# Minibinder design review: NADH-quinone oxidoreductase subunit E

The target is NADH-quinone oxidoreductase subunit E, an iron-sulfur subunit of respiratory complex I.

Target sequence, which may cover a single domain: MEELQGFTKEQVTKLDEIIEKHKEDSGKLIPMLEEVQALLGYVPVSVQERIASKTGISENRIYGVVSFYFFFTMKPRARHRVQICLGTACYVKGGKEIAEKIEKEFNVKPGESTKDGRFTYETTRCFGTCGLAPVIAVDGKVYGKVKPEEVMDILNEYK

Starting minibinder, 92 residues: QSMYEILRDAFRETSAEVKRMAEKYRALAEKDEEGRRIAKRLLKREIRRLVRRKMRGYSERLAASLYGMLVYQAFDVLGLEATPSDLLSFHQ

Modelled complex:
């Protein structure tokens, strides 16, 4: 029985089921990888090797796809998710400045995770809370009327 | 919610349509080299239109990411090679 380091037996069983479900389909690679990432959270080289072994798709081709699209990641997701609203109301009320501060302080772009593994940084158009602009969310908790100087105080609560 | 979840949902909601879209061009793609080039061009155009509708109101970065994934899938369905130029052609 082959095991994958860092994954449960249940996860490995479900991974194999996903691979078998797509194995015979034309155009399978992206749909299969999407489901694999949804299941496991990321697609490390060990998982890529297992896919290659079971499908016959070359490891280089799989690696090329996983590394090309920011949608896929080979490392575990960050511990926290910070989202900033850049819809029109939030943008003009200081959202741009907040985004710039986060990006500078963490050396991160939208869709990326910080190098220390703390935050995945995302942008969105609307939280449904336009009266609270500018708005950020951390792990789903919404912070309204955020000033740029408050941003680091908020984020520093999340280790 | 997250950019990941947005792209995942958008991909799942469009993937089957893109597969059907690609199948319409199978005969053309199999005919000869000119047919392959035309099929690629028409698929990229159709997928660009689909992505612009689906990703209305989202950043261009998100839309371009979905576009590249769907173009790769469509070409993969037909056994066609997707070059970086193909995958990055959202704004063309």
């Amino acid at each position: 029985m082959e095991e994958l380091q860092g994954f449960t037996k249940e996860q490995v069983t479900k991974l194999d089921e996903i691979i078998e479900k797509h194995k015979e389909d034309s155009g399978k690679l992206i749909p299969m990888l999407e489901e694999v990432q949804a299941l496991l959270g990321y697609v490390p080289v060990s998982v890529q090797e297992r896919i290659a072994s079971k499908t016959g798709i070359s490891e280089n081709r799989i690696y090329g796809v996983v590394s090309f699209y920011f949608f896929f990641t080979m490392k575990p997701r960050a511990r926290h998710r910070v989202q900033i609203c850049l819809g029109t109301a939030c943008y003009v009320k200081g959202g741009k400045e907040i985004a710039e501060k986060i990006e500078k302080e963490f050396n991160v772009k939208p869709g990326e995770s910080t190098k220390d593994g703390r935050f995945t940084y995302e942008t969105t158009r609307c939280f449904g809370t336009c009266g609270l602009a500018p708005v950020i969310a951390v792990d789903g908790k919404v912070y309204g009327k955020v000033k740029p100087e408050e941003v680091m105080d908020i984020l520093n609560e999340y280790k | 919610q997250s950019m990941y979840e947005i792209l995942r949902d958008a991909f799942r909601e469009t993937s089957a349509e893109v597969k059907r879209m690609a199948e319409k061009y199978r005969a053309l793609a199999e005919k000869d080299e000119e047919g392959r080039r035309i099929a690629k061009r028409l698929l990229k155009r159709e997928i660009r239109r689909l992505v612009r509708r689906k990703m209305r109101g989202y950043s261009e970065r998100l839309a371009a990411s979905l576009y590249g994934m769907l173009v790769y899938q469509a070409f993969d369905v037909l056994g066609l090679e997707a070059t970086p130029s193909d995958l990055l052609s959202f704004h063309q």

The site combines helices and loops. On the target, Leu29, Ile30, Pro31 and Val65 form a nonpolar patch alongside an aromatic run of Phe68, Tyr69, Phe70 and Phe71. Around them lie a loop containing Ser26 and Gly27 and the charged side chains of Glu34, Arg61, Arg77 and Arg81. The starting binder meets this surface mainly with helices 1 and 3, while helix 4 reaches target Phe68.

All structures and binding outcomes here are computational estimates, and none has been measured. Each step modifies the parent, meaning the best design so far.

## 1. Glu60 to Pro and Arg61 to Glu

Changing binder Glu60 to Pro and Arg61 to Glu, both in helix 3, leaves computed binding about level. Position 60 has no stable contact with the target in either form. Binder Arg61 rests against target Phe70, which Glu61 only grazes, and binder Ser2 and Glu5 lose their contacts with target Arg81, including a salt bridge. These contacts may be worth little, although the paired changes could also offset each other. The starting design remains the parent.

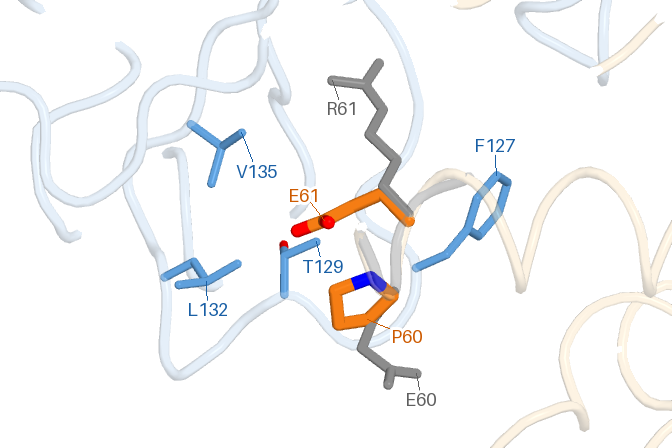
Binder Glu60 to Pro and Arg61 to Glu, with the old binder overlaid on the new pose, old side chains in gray, new ones in orange, and target Phe127, Thr129, Leu132 and Val135 in blue. Throughout, dashed lines are the polar contacts of just the one model drawn; only those that persist from model to model count as bonds in the text.

## 2. Lys44 to Met and Glu60 to Arg

With binder Lys44 changed to Met in helix 2 and Glu60 to Arg in helix 3, computed binding stays about the same. Neither position engages the target consistently, before or after. That probably explains why removing one charge and reversing another has so little effect. Neither change is kept.

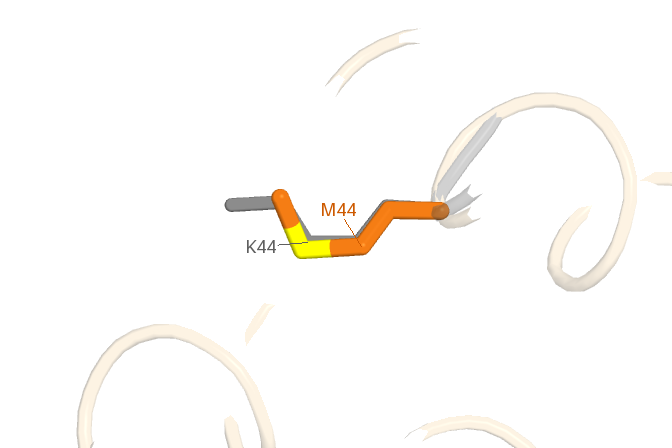
Binder Lys44 to Met, with the old binder overlaid on the new pose and no target residue near enough to show.

## 3. Glu23 to Gln

Binder Glu23 to Gln, in helix 1, makes no appreciable difference to computed binding. Both side chains just brush target Ser26. The amide preserves the shape of the acid while removing its charge, so that charge appears unimportant at this edge of the site. The parent is unchanged.

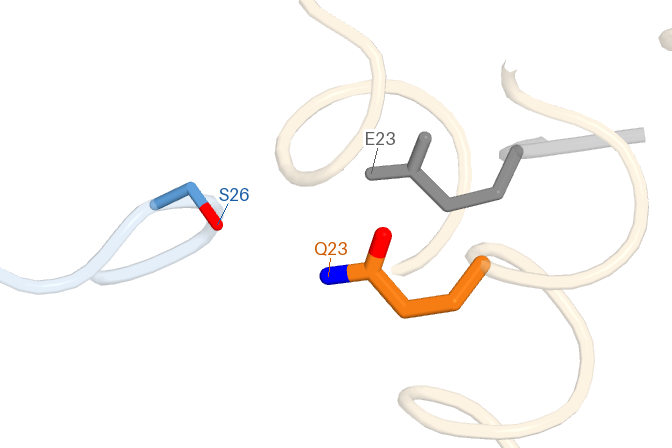
Binder Glu23 to Gln beside target Ser26.

## 4. Gln73 to Trp

When binder Gln73 in helix 3 changes to Trp, computed binding goes down. Glutamine lies against target Pro31, but the tryptophan variant cannot be placed reliably on the target, so its contacts are unknown. One plausible reading is that the rigid indole is too bulky for the space beside Pro31. Gln73 stays in the parent.

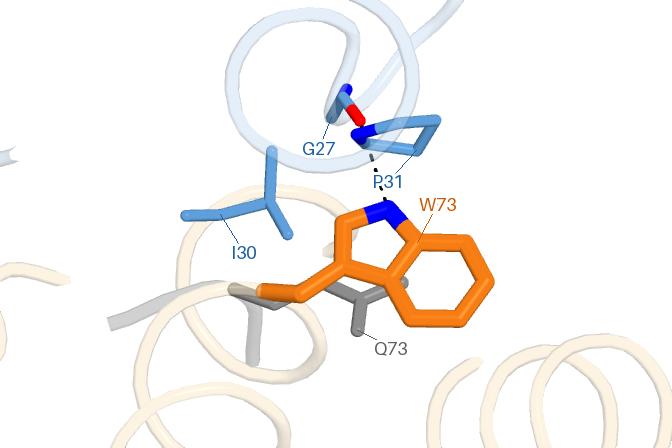
Binder Gln73 to Trp with target Gly27, Ile30 and Pro31.

## 5. Tyr4 to Asn

Binder Tyr4 to Asn, in helix 1, sends computed binding down. In the parent, the tyrosine touches target Gln37, Phe71 and Arg77. An aromatic ring suits such neighbors, since it can lie against another ring or the flat end of an arginine. The variant yields no trustworthy bound arrangement, so the idea that asparagine is too small and polar to replace this surface remains an inference. The change is dropped.

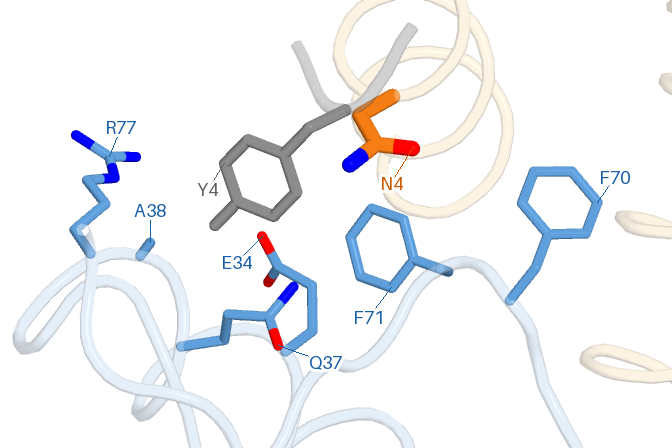
Binder Tyr4 to Asn among target residues including Gln37, Phe71 and Arg77.

## 6. Met3 to Gln

After binder Met3 to Gln in helix 1, computed binding holds roughly steady. Methionine sits against target Phe70, whereas the more polar glutamine makes only glancing contact. Binder Ser2 and Glu5 also let go of target Arg81, as in step 1, again without an evident cost. This suggests that these contacts near the binder's N terminus are secondary. The parent keeps Met3.

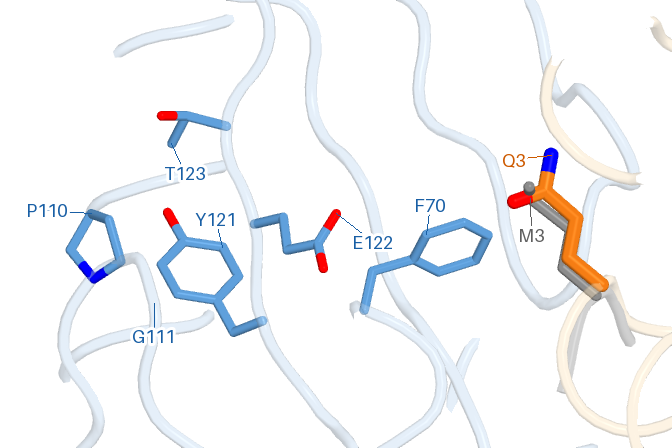
Binder Met3 to Gln with target Phe70, Pro110, Gly111, Tyr121, Glu122 and Thr123.

## 7. Leu88 to Phe

Changing binder Leu88 to Phe in helix 4 lowers computed binding. Both residues contact target Phe68, so the contacts alone do not explain the decline. Branched leucine may simply fit the available space better than a flat ring does, even opposite an aromatic partner. Leu88 is retained.

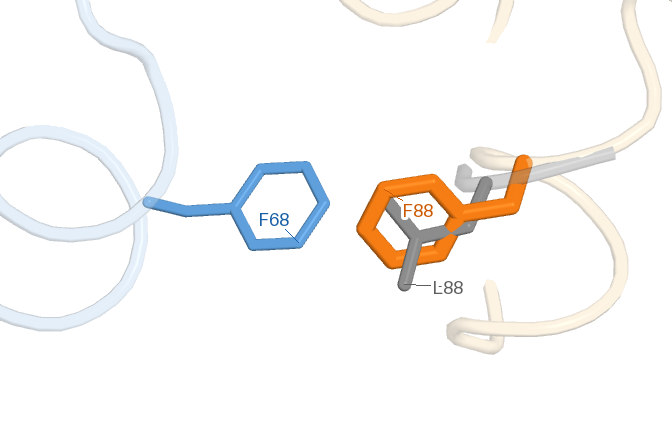
Binder Leu88 to Phe beside target Phe68.

## 8. Ser2 to Asn and Gln73 to Met

Binder Ser2 to Asn, in the N-terminal loop, comes together with Gln73 to Met in helix 3, and computed binding goes up. Met73 keeps the contact that glutamine makes with target Pro31. Asn2 has no persistent partner in this model, where serine touches target Arg81. Binder Tyr4 also loses target Gln37, and binder Glu5 loses its salt bridge to target Arg81.

No new contact accounts for the gain. A flexible, nonpolar methionine could suit the proline ring better than a polar amide, without the bulk of the tryptophan in step 4. Neither change is tested alone, however, so the credit belongs to the pair. Both carry forward into the new parent.

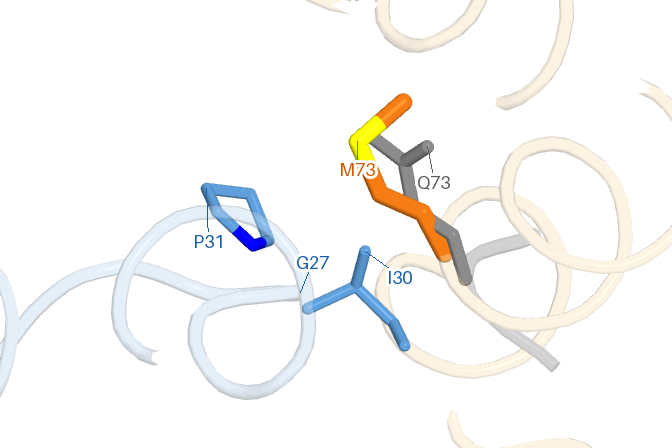
Binder Gln73 to Met with target Gly27, Ile30 and Pro31.

## 9. Tyr72 to Ser

With binder Tyr72 changed to Ser in helix 3, computed binding falls. Tyrosine spans target Leu29, Ile30 and Val65 and forms a hydrogen bond with target Arg61. Serine retains only the contact with Ile30. The likely cost is poorer coverage of the nonpolar patch, perhaps along with the lost hydrogen bond: serine also has a hydroxyl, but lacks the ring's surface and reach. Tyr72 stays.

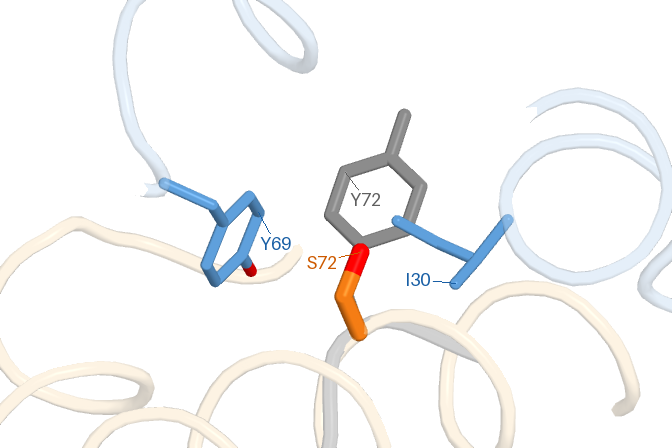
Binder Tyr72 to Ser near target Ile30 and Tyr69, with the old binder overlaid on the new pose.

## 10. Asp76 to Glu

Binder Asp76 to Glu, in helix 3, raises computed binding. In the current parent, aspartate only lies against target Gly27, without the polar contacts it shows in the starting model. Glutamate keeps the Gly27 contact and forms hydrogen bonds to the backbone of target Lys28 and Leu29. Nearby, binder Met73 gains contact with target Gly27, while binder Tyr72 loses its hydrogen bond to target Arg61.

Backbone NH groups at the beginning of a helix are natural partners for a carboxylate, and the extra methylene probably lets the acid reach them more comfortably. Glu76 joins the parent.

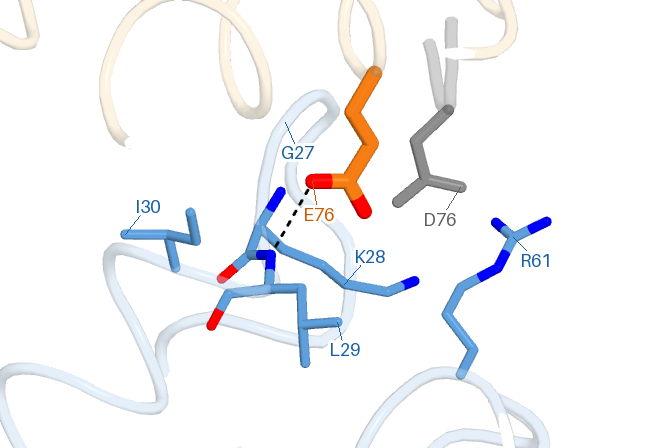
Binder Asp76 to Glu with target Gly27, Lys28, Leu29, Ile30 and Arg61.

## 11. Arg12 to Met

On changing binder Arg12 to Met in helix 1, computed binding goes down sharply. Arginine lies along target Glu34 and forms a salt bridge with it, while methionine scarcely reaches that residue. Methionine is long and flexible too, but offers neither a positive charge nor hydrogen bond donors, so the missing ion pair is the likely cause. The change is discarded.

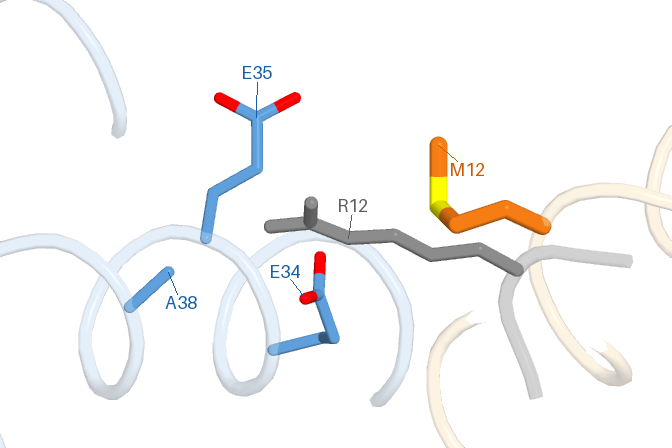
Binder Arg12 to Met with target Glu34, Glu35 and Ala38.

## 12. Tyr4 to Gln

Binder Tyr4 to Gln brings a large drop in computed binding. The parent's tyrosine rests against target Phe71 and Arg77. Glutamine still touches Phe71 and makes hydrogen bonds to its backbone and to Arg77, yet these do not compensate. Such bonds must compete with water and can be worth less than a buried ring. Together with step 5, this suggests that position 4 needs aromatic surface that an amide cannot supply. The parent keeps Tyr4.

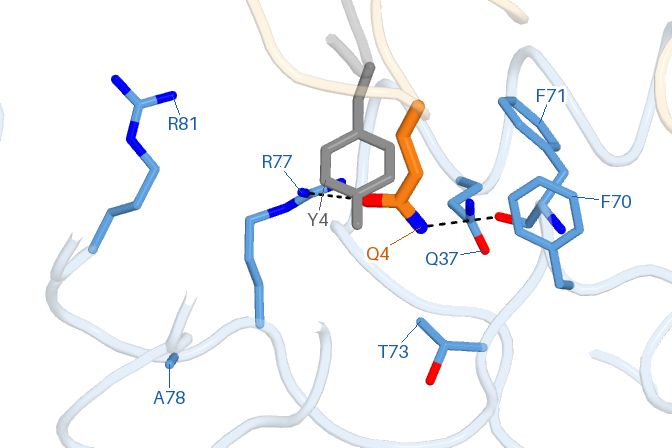
Binder Tyr4 to Gln among target residues including Phe70, Phe71, Arg77 and Arg81.

## 13. Glu76 to Trp

Changing binder Glu76 to Trp drives computed binding far down. Glutamate sits against target Gly27 and bonds to the backbone of Lys28 and Leu29, whereas the variant has no dependable modelled placement. Tryptophan cannot accept those hydrogen bonds as a carboxylate does, and it may also crowd the loop, though the two effects cannot be separated here. Glu76 remains.

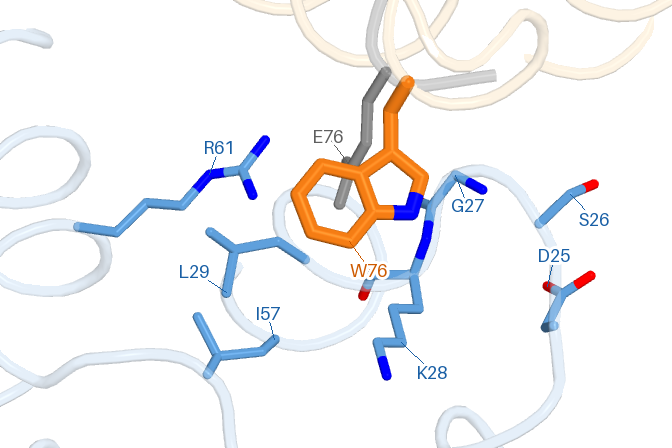
Binder Glu76 to Trp with target Asp25 through Leu29, Ile57 and Arg61.

## 14. Arg61 to Glu

Binder Arg61 to Glu, this time alone, leaves computed binding essentially where it is. In the parent, this helix 3 arginine sits close to the like charge of target Arg81. Glutamate turns that pairing into a salt bridge and also contacts target Phe70. The improved contacts do not explain the flat outcome, though the cost of stripping water from the charges may cancel their attraction. The change is not carried forward.

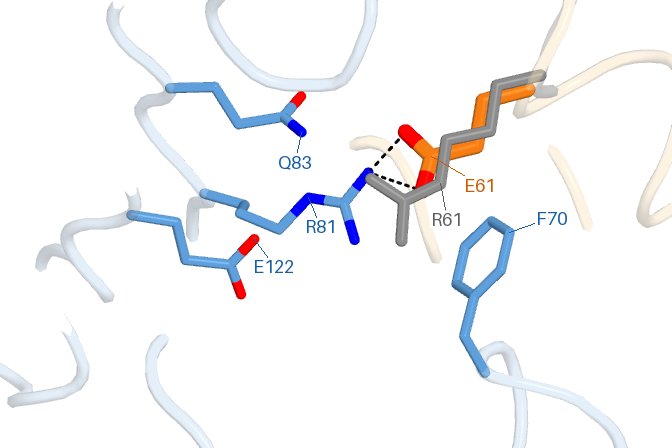
Binder Arg61 to Glu with target Phe70, Arg81, Gln83 and Glu122.

## 15. Arg12 to Lys

With binder Arg12 changed to Lys, computed binding goes down. Lysine still lies against target Glu34, but the salt bridge is gone. The decline is smaller than with methionine in step 11, which suggests that positive charge helps but is insufficient. Arginine's longer reach and broad guanidinium group probably provide the geometry for pairing with this carboxylate. Arg12 is kept.

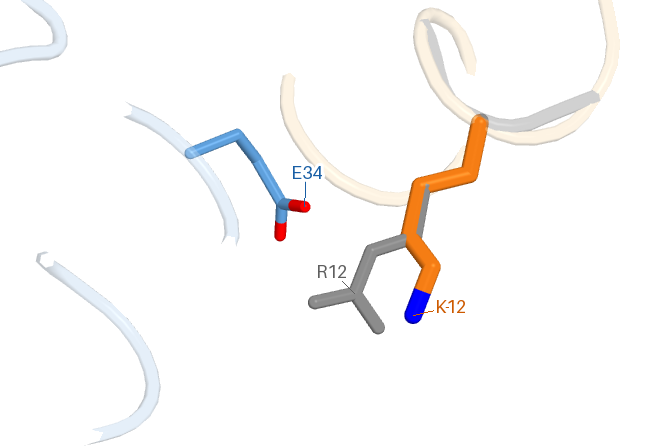
Binder Arg12 to Lys beside target Glu34, with the old binder overlaid on the new pose.

## 16. Val77 to Asn

Binder Val77 to Asn, in helix 3, reduces computed binding. Either residue makes only marginal contact with target Ser26 and Gly27, so the contacts offer no clear reason. A polar asparagine may disturb the binder's own local structure next to Glu76. The parent retains valine.

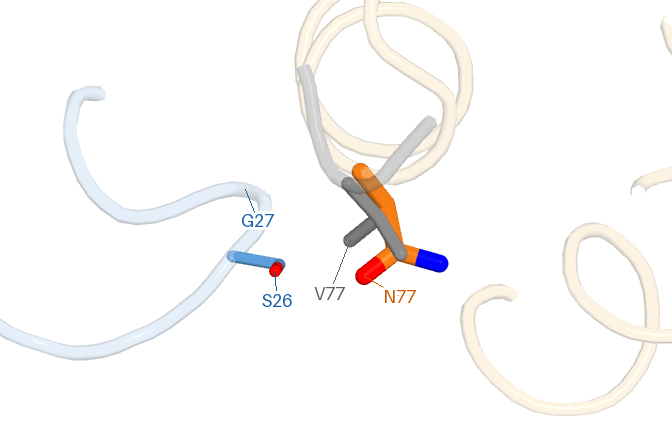
Binder Val77 to Asn beside target Ser26 and Gly27.

## 17. Ser65 to Glu

When binder Ser65 in helix 3 changes to Glu, computed binding goes up. Serine touches only target Phe70. Glutamate extends along both Tyr69 and Phe70 and forms hydrogen bonds to the backbone of target Phe70 and Phe71. It appears to serve both features of this loop, with its methylenes against the aromatic residues and its carboxylate meeting backbone NH groups, much as binder Glu76 does elsewhere. Glu65 is kept.

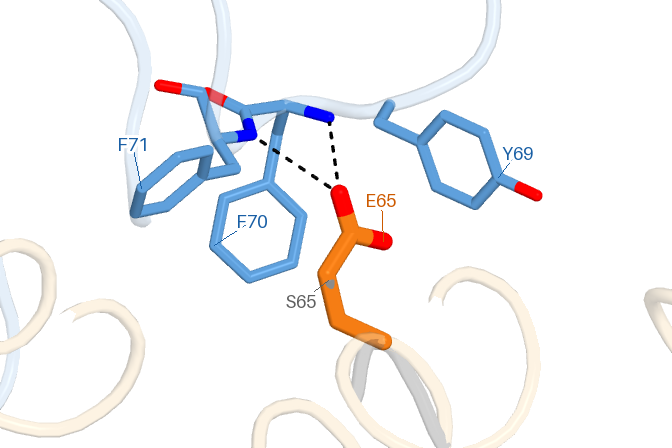
Binder Ser65 to Glu with target Tyr69, Phe70 and Phe71, the old binder overlaid on the new pose.

## The resulting design

The best design comes from step 17 and combines Ser2 to Asn, Ser65 to Glu, Gln73 to Met and Asp76 to Glu. Its computed binding is far above that of the starting design, and its interface is predicted with confidence.

Final sequence: QNMYEILRDAFRETSAEVKRMAEKYRALAEKDEEGRRIAKRLLKREIRRLVRRKMRGYSERLAAELYGMLVYMAFEVLGLEATPSDLLSFHQ

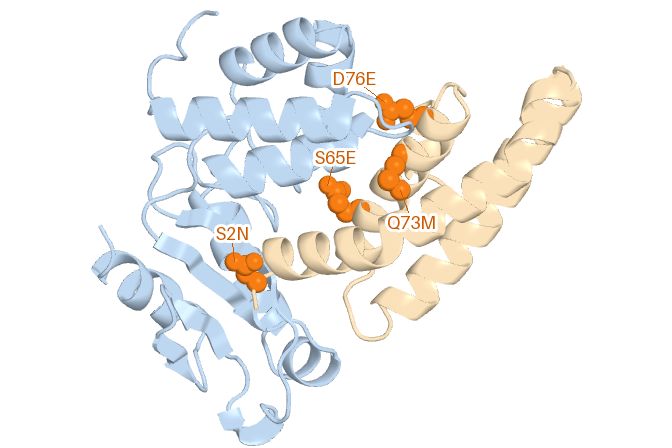
The whole final complex, with the target in pale blue, the binder in pale orange and side chains that differ from the start as orange spheres.

## What this target wants from a binder

The predictions favor broad nonpolar coverage of the site. Binder Tyr4 lies against target Phe71 and Arg77, and binder Tyr72 covers target Leu29, Ile30 and Val65. Both positions prefer the ring to the smaller polar residues tried. Binder Leu7, Phe11, Met69 and Leu87 add to the modelled nonpolar interface, although no step tests them. Leucine is preferred to phenylalanine at binder position 88, and methionine fits at 73, with its benefit seen only alongside Asn2.

The favored polar contacts are specific. Glutamates at binder positions 65 and 76 reach the target backbone, the first at Phe70 and Phe71 and the second at Lys28 and Leu29. At binder position 12, arginine pairs with target Glu34, and lysine is an incomplete substitute.

The predictions argue against tryptophan at binder positions 73 and 76, amides at 4, serine at 72, methionine at 12 and asparagine at 77. They are largely indifferent to the changes tried at 3, 23, 44, 60 and 61, and to a salt bridge with target Arg81. Overall, they favor preserving the tyrosines and Arg12 while presenting acidic side chains long enough to reach the target's open backbone NH groups.